User: Which surface of very short patch repair endonuclease does this minibinder cover?

Target: MADKLTKAARSALMSRVKQRHTAPELLIRSLLHRAGFRFRLHSPKLPGRPDIIFPGRRKVVFVHGCFWHGHDCRRGKAPSSNKRFWQKKISGNRLRDEQTIGRLKELGWESFIVWECETKEAEIITGKLAQFLE

Starting binder: QEFLSEEELESYASDLIEYAESTGFDLDEIEEFIDALREEFNENGMSEETFMDLVEEYFNIRQ

Here is the predicted structure of the unmutated complex.
């Protein structure tokens, strides 16, 4: 009995629903574009597959969901039940995040994390990003 | 790597609804997703790994 969905079956399932595409990544891209920054969206060579890449500056930006990456804020709190199940996944993500940032720094790349909750304050986060990118 | 029971699926779905309520997600949208999970579960069963893969894809956190 195969457990995993085929690629076609997964695509069919996901096409039936409106994905919770969070606007955070799209919003951050728009803010950076309007602020005049040039960036790329993909590099297969960089650890962690950063969401936004500035090759000429050797800088990357990650846009993280607060719950899924364990941000210390209201949106980062786990559900009240099944805490062991959810914390196992979140702890793995946090470990991977730490390792990824360390590997990027060893390669000469600086990283900035934008948290989902921070995207609600567009002017503030744009200022922080501009300062990071100097 | 075990298949979820129906009880486990519904318990995790309830957790996702609680999360959505507390963070301001559109509840109708997440309920559509949960219904799709139920349909797949009822038809083919679902492992914990597959469940989490779909949840991560839905919330766009799989990188």
């Amino acid at each position: 009995m195969a457990d995993k969905l085929t690629k076609a079956a997964r695509s069919a399932l996901m096409s039936r629903v409106k994905q919770r595409h969070t606007a955070p990544e799209l919003l951050i891209r728009s803010l950076l574009h309007r602020a005049g920054f040039r960036f790329r969206l993909h590099s297969p060579k960089l650890p962690g597959r950063p969401d936004i890449i500035f090759p000429g500056r050797r800088k990357v930006v990650f846009v993280h969901g607060c719950f899924w990456h364990g941000h210390d804020c209201r949106r980062g709190k786990a559900p009240s039940s099944n805490k062991r199940f959810w914390q196992k996944k979140i702890s793995g993500n946090r470990l991977r995040d730490e390792q990824t940032i360390g590997r990027l720094k060893e390669l000469g790349w600086e990283s900035f994390i934008v948290w989902e909750c921070e995207t609600k304050e567009a002017e503030i986060i744009t200022g922080k990003l501009a300062q990071f990118l100097e | 790597q075990e298949f979820l029971s129906e009880e486990e699926l519904e318990s995790y779905a309830s957790d996702l609804i609680e999360y959505a309520e507390s963070t301001g997600f559109d509840l109708d949208e997440i309920e559509e997703f949960i219904d799709a999970l139920r349909e797949e579960f009822n038809e083919n069963g679902m492992s914990e790994e597959t469940f989490m893969d779909l949840v991560e894809e839905y919330f766009n956190i799989r990188q």

Model: Its three helices cover the target's N-terminal tail and adjoining helix, plus an aromatic patch formed by target Phe67, Trp68, Phe85 and Trp86. All structures and outcomes here are computed predictions, not laboratory measurements. Each trial is compared with the template, meaning the best design so far.

User: Binder Glu49 sits near the like-charged target Asp3, Glu56 forms a salt bridge with target Lys89, and Ile61 has no lasting contact. How would you rate E49D/E56Q/I61V for binding?

Model: Beneficial, most likely, so this becomes the template. In helix 3, Asp49 has no steady partner, while Gln56 rests against target Trp68 and hydrogen-bonds to target Asn93. Val61, in the binder's tail, also reaches that tryptophan. Less repulsion and better coverage of the ring may both help, though the swaps' effects cannot be separated.

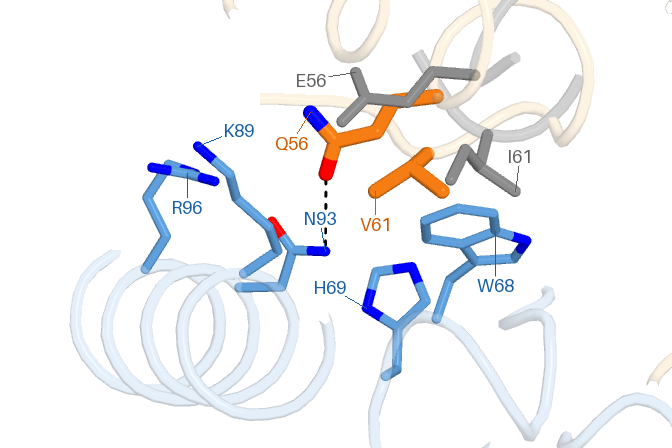
E56Q/I61V near target Trp68, Lys89 and Asn93, with old side chains gray, new ones orange and target residues blue. Dashes in these pictures mark polar contacts in a single prediction; only those that persist from model to model count as bonds in the text.

User: Binder Glu32 grazes target Arg16, Glu48 lies against target Phe85, and Val61 meets target Trp68. Is E32A/E48D/V61R a gain-of-affinity change?

Model: No, predicted affinity falls, and the template stays. The binder shifts, with Arg61 hydrogen-bonding to the backbone of target Met14 and Val17. Ala32 only brushes target Val17, and Asp48 hardly reaches target Phe85. The new bonds may not repay the lost packing on the aromatic patch.

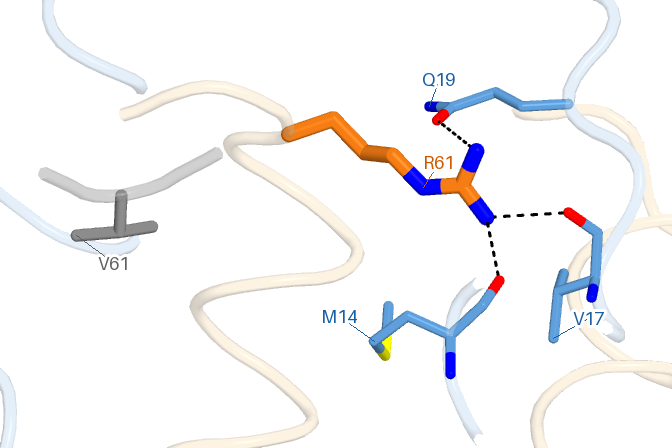
V61R near target Met14, Val17 and Gln19, with the old binder laid onto the new pose.

User: In helix 1, binder Tyr19 leans on target Phe67, while Glu48 in helix 3 contacts target Phe85. Is Y19W/E48D better, worse or the same as the template?

Model: Worse, by prediction. Trp19 keeps target Phe67 and bonds to the backbone of target Arg75, but Asp48 again nearly loses target Phe85, and binder Gln56 loses its bond to target Asn93. Aspartate is one methylene shorter than glutamate, which could explain its poorer packing, but neither swap is tested alone.

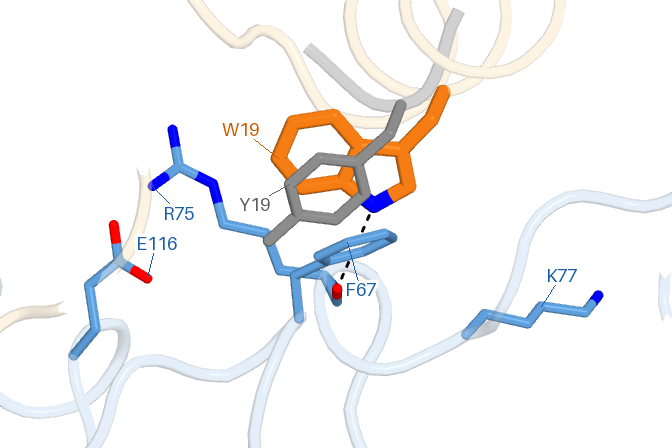
Y19W beside target Phe67, Arg75, Lys77 and Glu116.

User: Binder Ser11 hydrogen-bonds to target Asn82, and Val61 touches target Trp68. I'm thinking about S11R/V61P. Worth it?

Model: Probably not; binding is predicted to fall sharply. The pose moves, leaving Arg11 skimming target Asn82 and Pro61 skimming target Glu25. Arginine may be too long to replace serine's close hydrogen bond, and proline may restrict the tail's path.

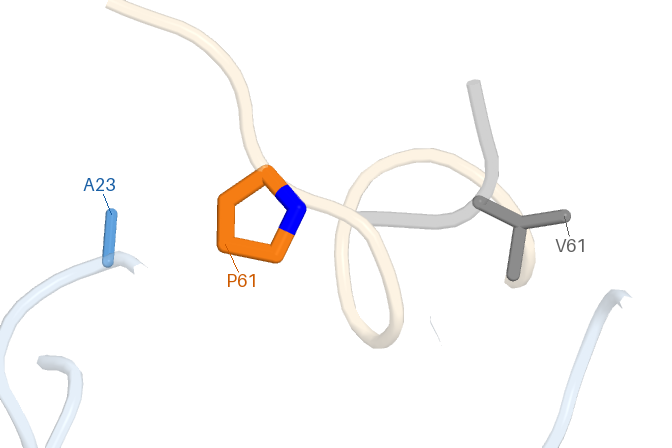
V61P near target Ala23, with the old binder superimposed on the new pose.

User: Binder Asp15 hydrogen-bonds to target Ser81, Asn82 and Trp86, and Tyr19 contacts target Phe67. Can D15G/Y19R be regarded as beneficial for engaging the target?

Model: No, it is predicted to be severely detrimental. The variant cannot be placed reliably, so its contacts are unknown. Plausibly, glycine removes the hydrogen-bond network and loosens helix 1, while arginine gives up ring-to-ring packing.

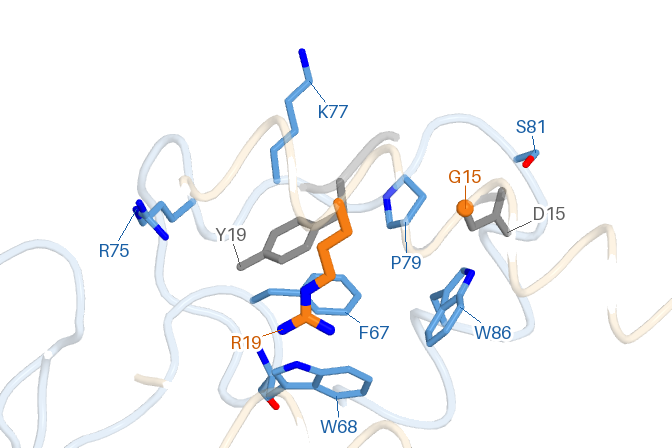
D15G/Y19R near target Phe67, Ser81 and Trp86, with the variant laid onto the earlier design's pose.

User: Binder Tyr19 sits against target Phe67, and Val55 against target Trp68. Would Y19W/V55A bind more weakly than the template, or more strongly?

Model: More strongly, the prediction says, and both swaps are carried forward. Trp19 spans target Phe67 and Trp68, while Ala55 still touches the latter. Since Y19W fares worse alongside E48D, its partner swap matters. The smaller alanine may make room for the larger ring.

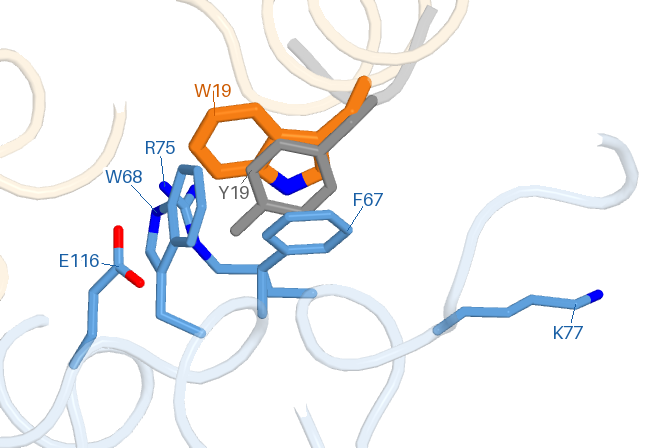
Y19W beside target Phe67, Trp68 and Arg75.

User: Binder Glu6 has no steady partner, while Met52 nestles among target Trp68, Phe85, Trp86 and Lys89. How do you rate E6R/M52F?

Model: Beneficial, as modelled, and this is the new template. Phe52 keeps those neighbors and adds target Ile90, whereas Arg6 makes no lasting contact. A rigid, nonpolar ring probably fills this aromatic pocket more fully than methionine, although the charge reversal could also contribute.

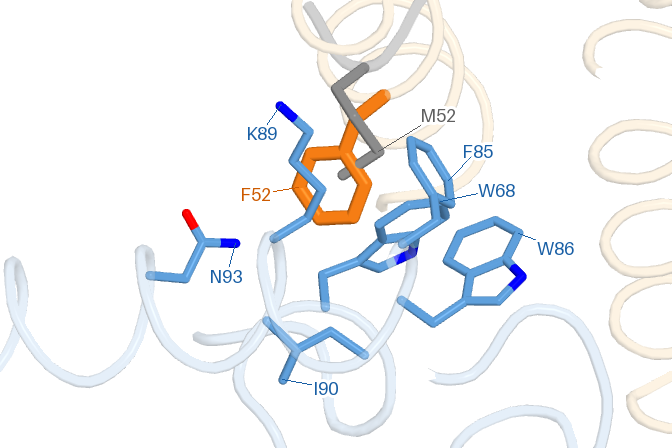
M52F among target Trp68, Phe85, Trp86, Lys89 and Ile90.

User: Binder Tyr12 contacts target Asn82 and Phe85. Tyr58 covers target Met14 and Val17 and bonds to target Lys18 and Gln19, and Val61 now meets target His21 and Ala23. Does Y12L/Y58L/V61R gain affinity?

Model: No, computed affinity drops. Both leucines keep the old packing partners, Leu12 adding target Trp86, but Leu58 loses the hydrogen bonds. Arg61 again bonds to the target backbone around Met14 and Val17, and binder Trp19 loses target Trp68. Removing Tyr58's hydroxyl and redirecting the tail may both be costly.

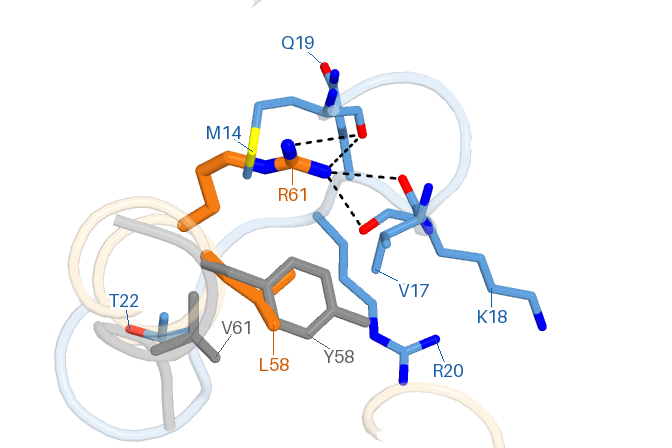
Y58L/V61R near target Met14, Val17, Lys18 and Gln19, with the old binder laid onto the new pose.

User: Just before helix 3, binder Ser47 hydrogen-bonds to target Asp3. Glu48 pairs with target Arg84 and rests on target Phe85. Is S47L/E48L better, worse or the same?

Model: Worse, in the prediction. Leu48 still meets target Phe85 but cannot form the salt bridge, and Leu47 has no stable contact. This edge of the site seems to need polar partners for its charged residues.

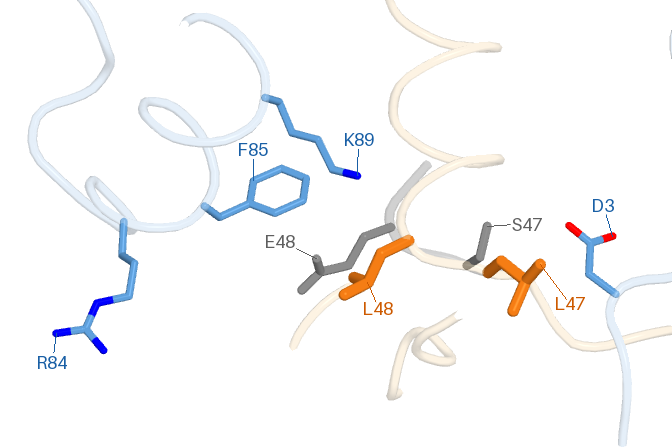
S47L/E48L near target Asp3, Arg84 and Phe85.

User: Binder Thr50 bonds to target Asp3 and touches target Leu5, Phe51 meets target Phe85, and Phe59 meets target Trp68. Is T50N/F51Y/F59V worth trying?

Model: Probably not; a large loss of binding is expected. Asn50 bonds to the backbone of target Asp3 and trades target Leu5 for Lys4. Tyr51 scarcely reaches target Phe85, though Val59 keeps target Trp68. Two more polar side chains and a smaller one may together weaken helix 3's hydrophobic face.

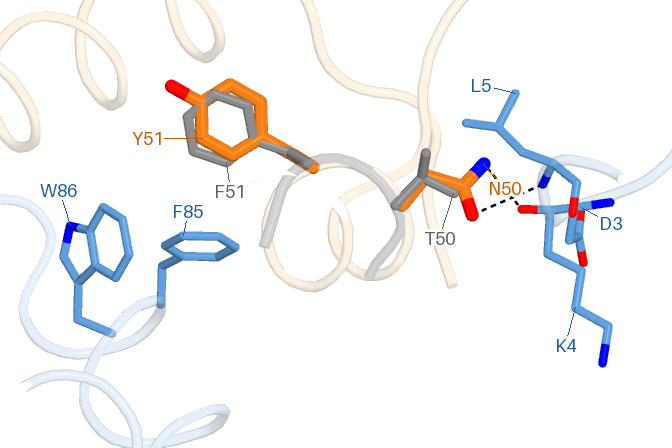
T50N/F51Y near target Asp3, Lys4, Leu5 and Phe85.

User: Binder Asp49 forms a salt bridge with target Lys89, and Glu57 forms one with target Arg10 while lying against target Met14. Can D49K/E57Q be considered beneficial?

Model: No, it is modelled as detrimental. Lys49 only grazes target Lys89, and Gln57 only grazes target Met14. Binder Glu48 picks up the target lysine, but apparently cannot make up for removing acids that face basic residues.

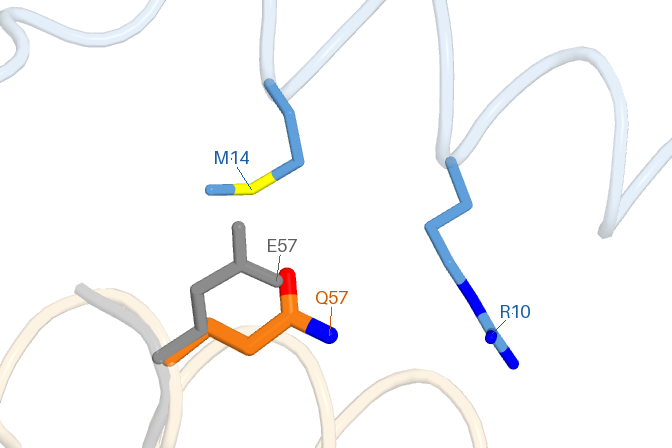
E57Q beside target Arg10 and Met14.

User: Binder Gln56 touches target Trp68 and bonds to target His69 and Asn93. Asn60 makes only glancing contacts, and Arg62 meets target Thr22 and Leu27, near the like-charged target Lys120. Would Q56Y/N60T/R62H bind more weakly or more strongly?

Model: Probably neither; predicted binding is roughly equal, so the template stays. Tyr56 retains the packing on target Trp68 and the bond to target His69. Thr60 also reaches that tryptophan, and His62 bonds to the backbone of target His21. These gains may simply offset losses such as the bond to target Asn93.

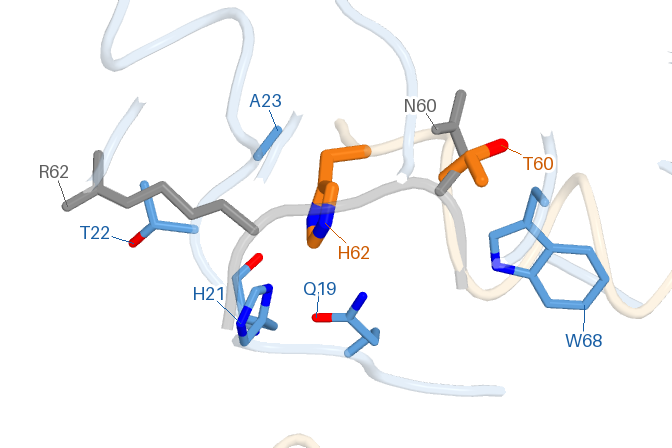
N60T/R62H near target His21, Thr22, Ala23 and Trp68, with the old binder superimposed on the new pose.

User: In helix 2, binder Glu32 now rests on target Val17, while Gln56 engages target Trp68, His69 and Asn93. What is your rating of E32T/Q56G?

Model: Very harmful, most likely. Thr32 merely brushes target Arg16 and Val17, and Gly56 loses the hydrogen bonds and most contact with target Trp68. Binder Leu16 and Trp19 also lose that ring. Glycine probably leaves a gap and destabilizes helix 3, though threonine may share the blame.

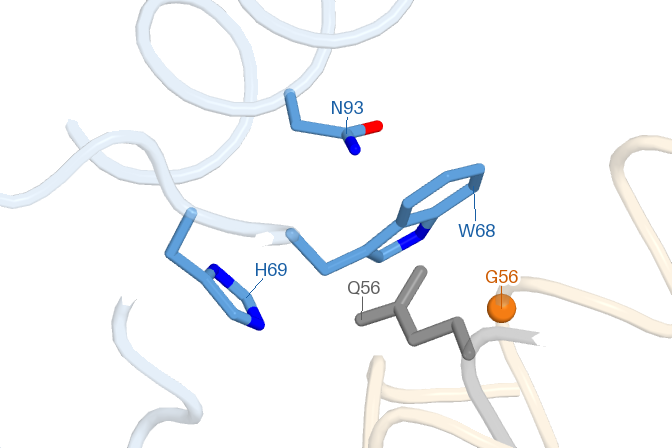
Q56G beside target Trp68, His69 and Asn93.

User: Binder Glu48 contacts target Arg84 and Phe85, Phe52 reaches through the aromatic pocket to target Ile90, and Gln63 bonds to target Arg75. Does E48P/F52Y/Q63N improve affinity?

Model: No, it lowers predicted affinity. Pro48 keeps target Phe85 without the salt bridge, and Asn63 has no steady partner. Tyr52 bonds to target Asn93 and the backbone of target Trp68, but loses target Ile90. Its new bonds apparently do not outweigh the combined losses.

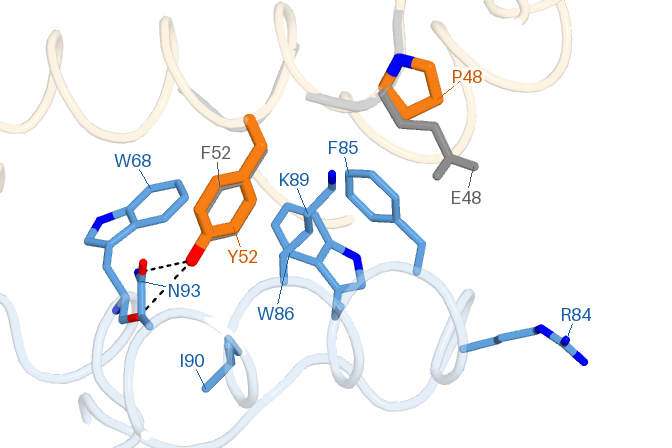
E48P/F52Y near target Trp68, Arg84, Phe85 and Asn93.

User: Binder Asp53 lightly touches target Arg10, and Asn60 skims target Ala23, Pro24 and Gly65. Is D53S/N60S better, worse or the same?

Model: About the same, as computed, so it is not adopted. Ser53 hydrogen-bonds to target Arg10 and Ser60 grazes target Trp68, but binder Tyr58 loses its bonds to target Lys18 and Gln19. These peripheral positions seem to tolerate small polar residues.

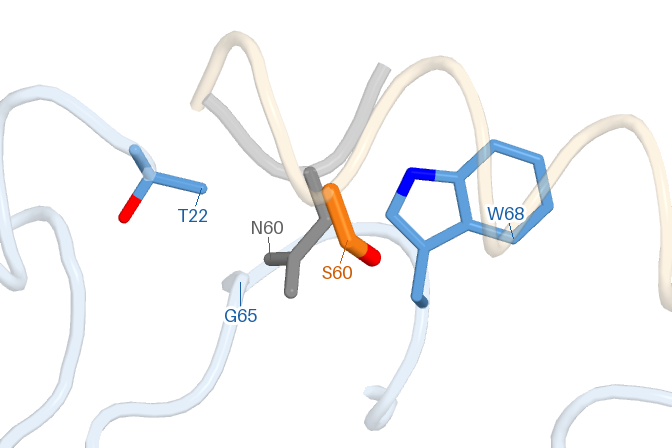
N60S near target Thr22, Gly65 and Trp68.

User: Binder Asp15 bonds to target Ser81, Asn82 and Trp86. Arg62 makes a backbone bond with target Thr22 and leans on target Leu27. Is D15W/R62K worth making?

Model: Probably not; predicted binding falls steeply. Trp15 lies against target Phe67, Pro79 and Trp86 without the hydrogen bonds, and Lys62 pairs with target Asp51. Both trials replacing Asp15 fare very badly, suggesting that its compact polar network matters, although each includes another swap.

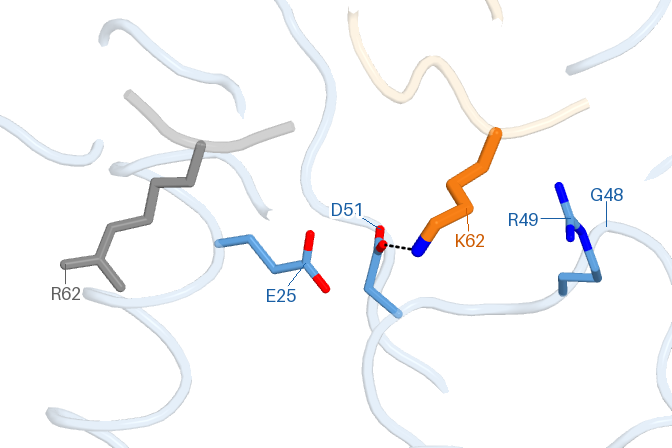
R62K near target Glu25, Arg49 and Asp51, with the old binder laid onto the new pose.

User: Which design is best overall?

Model: The one carrying E6R/Y19W/E49D/M52F/V55A/E56Q/I61V. It is predicted to bind far better than the start, with a confidently modelled interface.

Final binder: QEFLSREELESYASDLIEWAESTGFDLDEIEEFIDALREEFNENGMSEDTFFDLAQEYFNVRQ

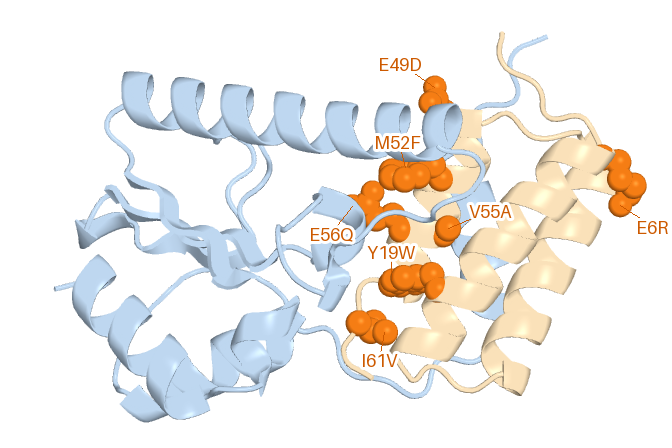
The whole final complex, with the target pale blue, the binder pale orange and side chains that differ from the start as orange spheres.

User: What does this target want from a binder?

Model: The predictions favor close coverage of the target's aromatic patch, especially Trp68. On the binder, that means large rings at Trp19 and Phe52, small Ala55 alongside, and nonpolar support from Phe51 and Phe59. Position 56 appears to need a side chain that both packs and hydrogen-bonds, such as glutamine or tyrosine.

Around that core, they favor matched polar partners: binder Ser11 and Asp15 at the target's Asn82 loop, Ser47 and Thr50 at target Asp3, and acids at 48, 49 and 57 facing target Arg84, Lys89 and Arg10. Binder Tyr58 supplies both packing and hydrogen bonds along the target's Met14 to Gln19 stretch.

They argue against replacing binder Asp15 or Glu48, removing the other paired acids, placing glycine at 56, or putting arginine or proline in place of compact Val61. Because every trial combines swaps, these preferences for individual positions remain inferences.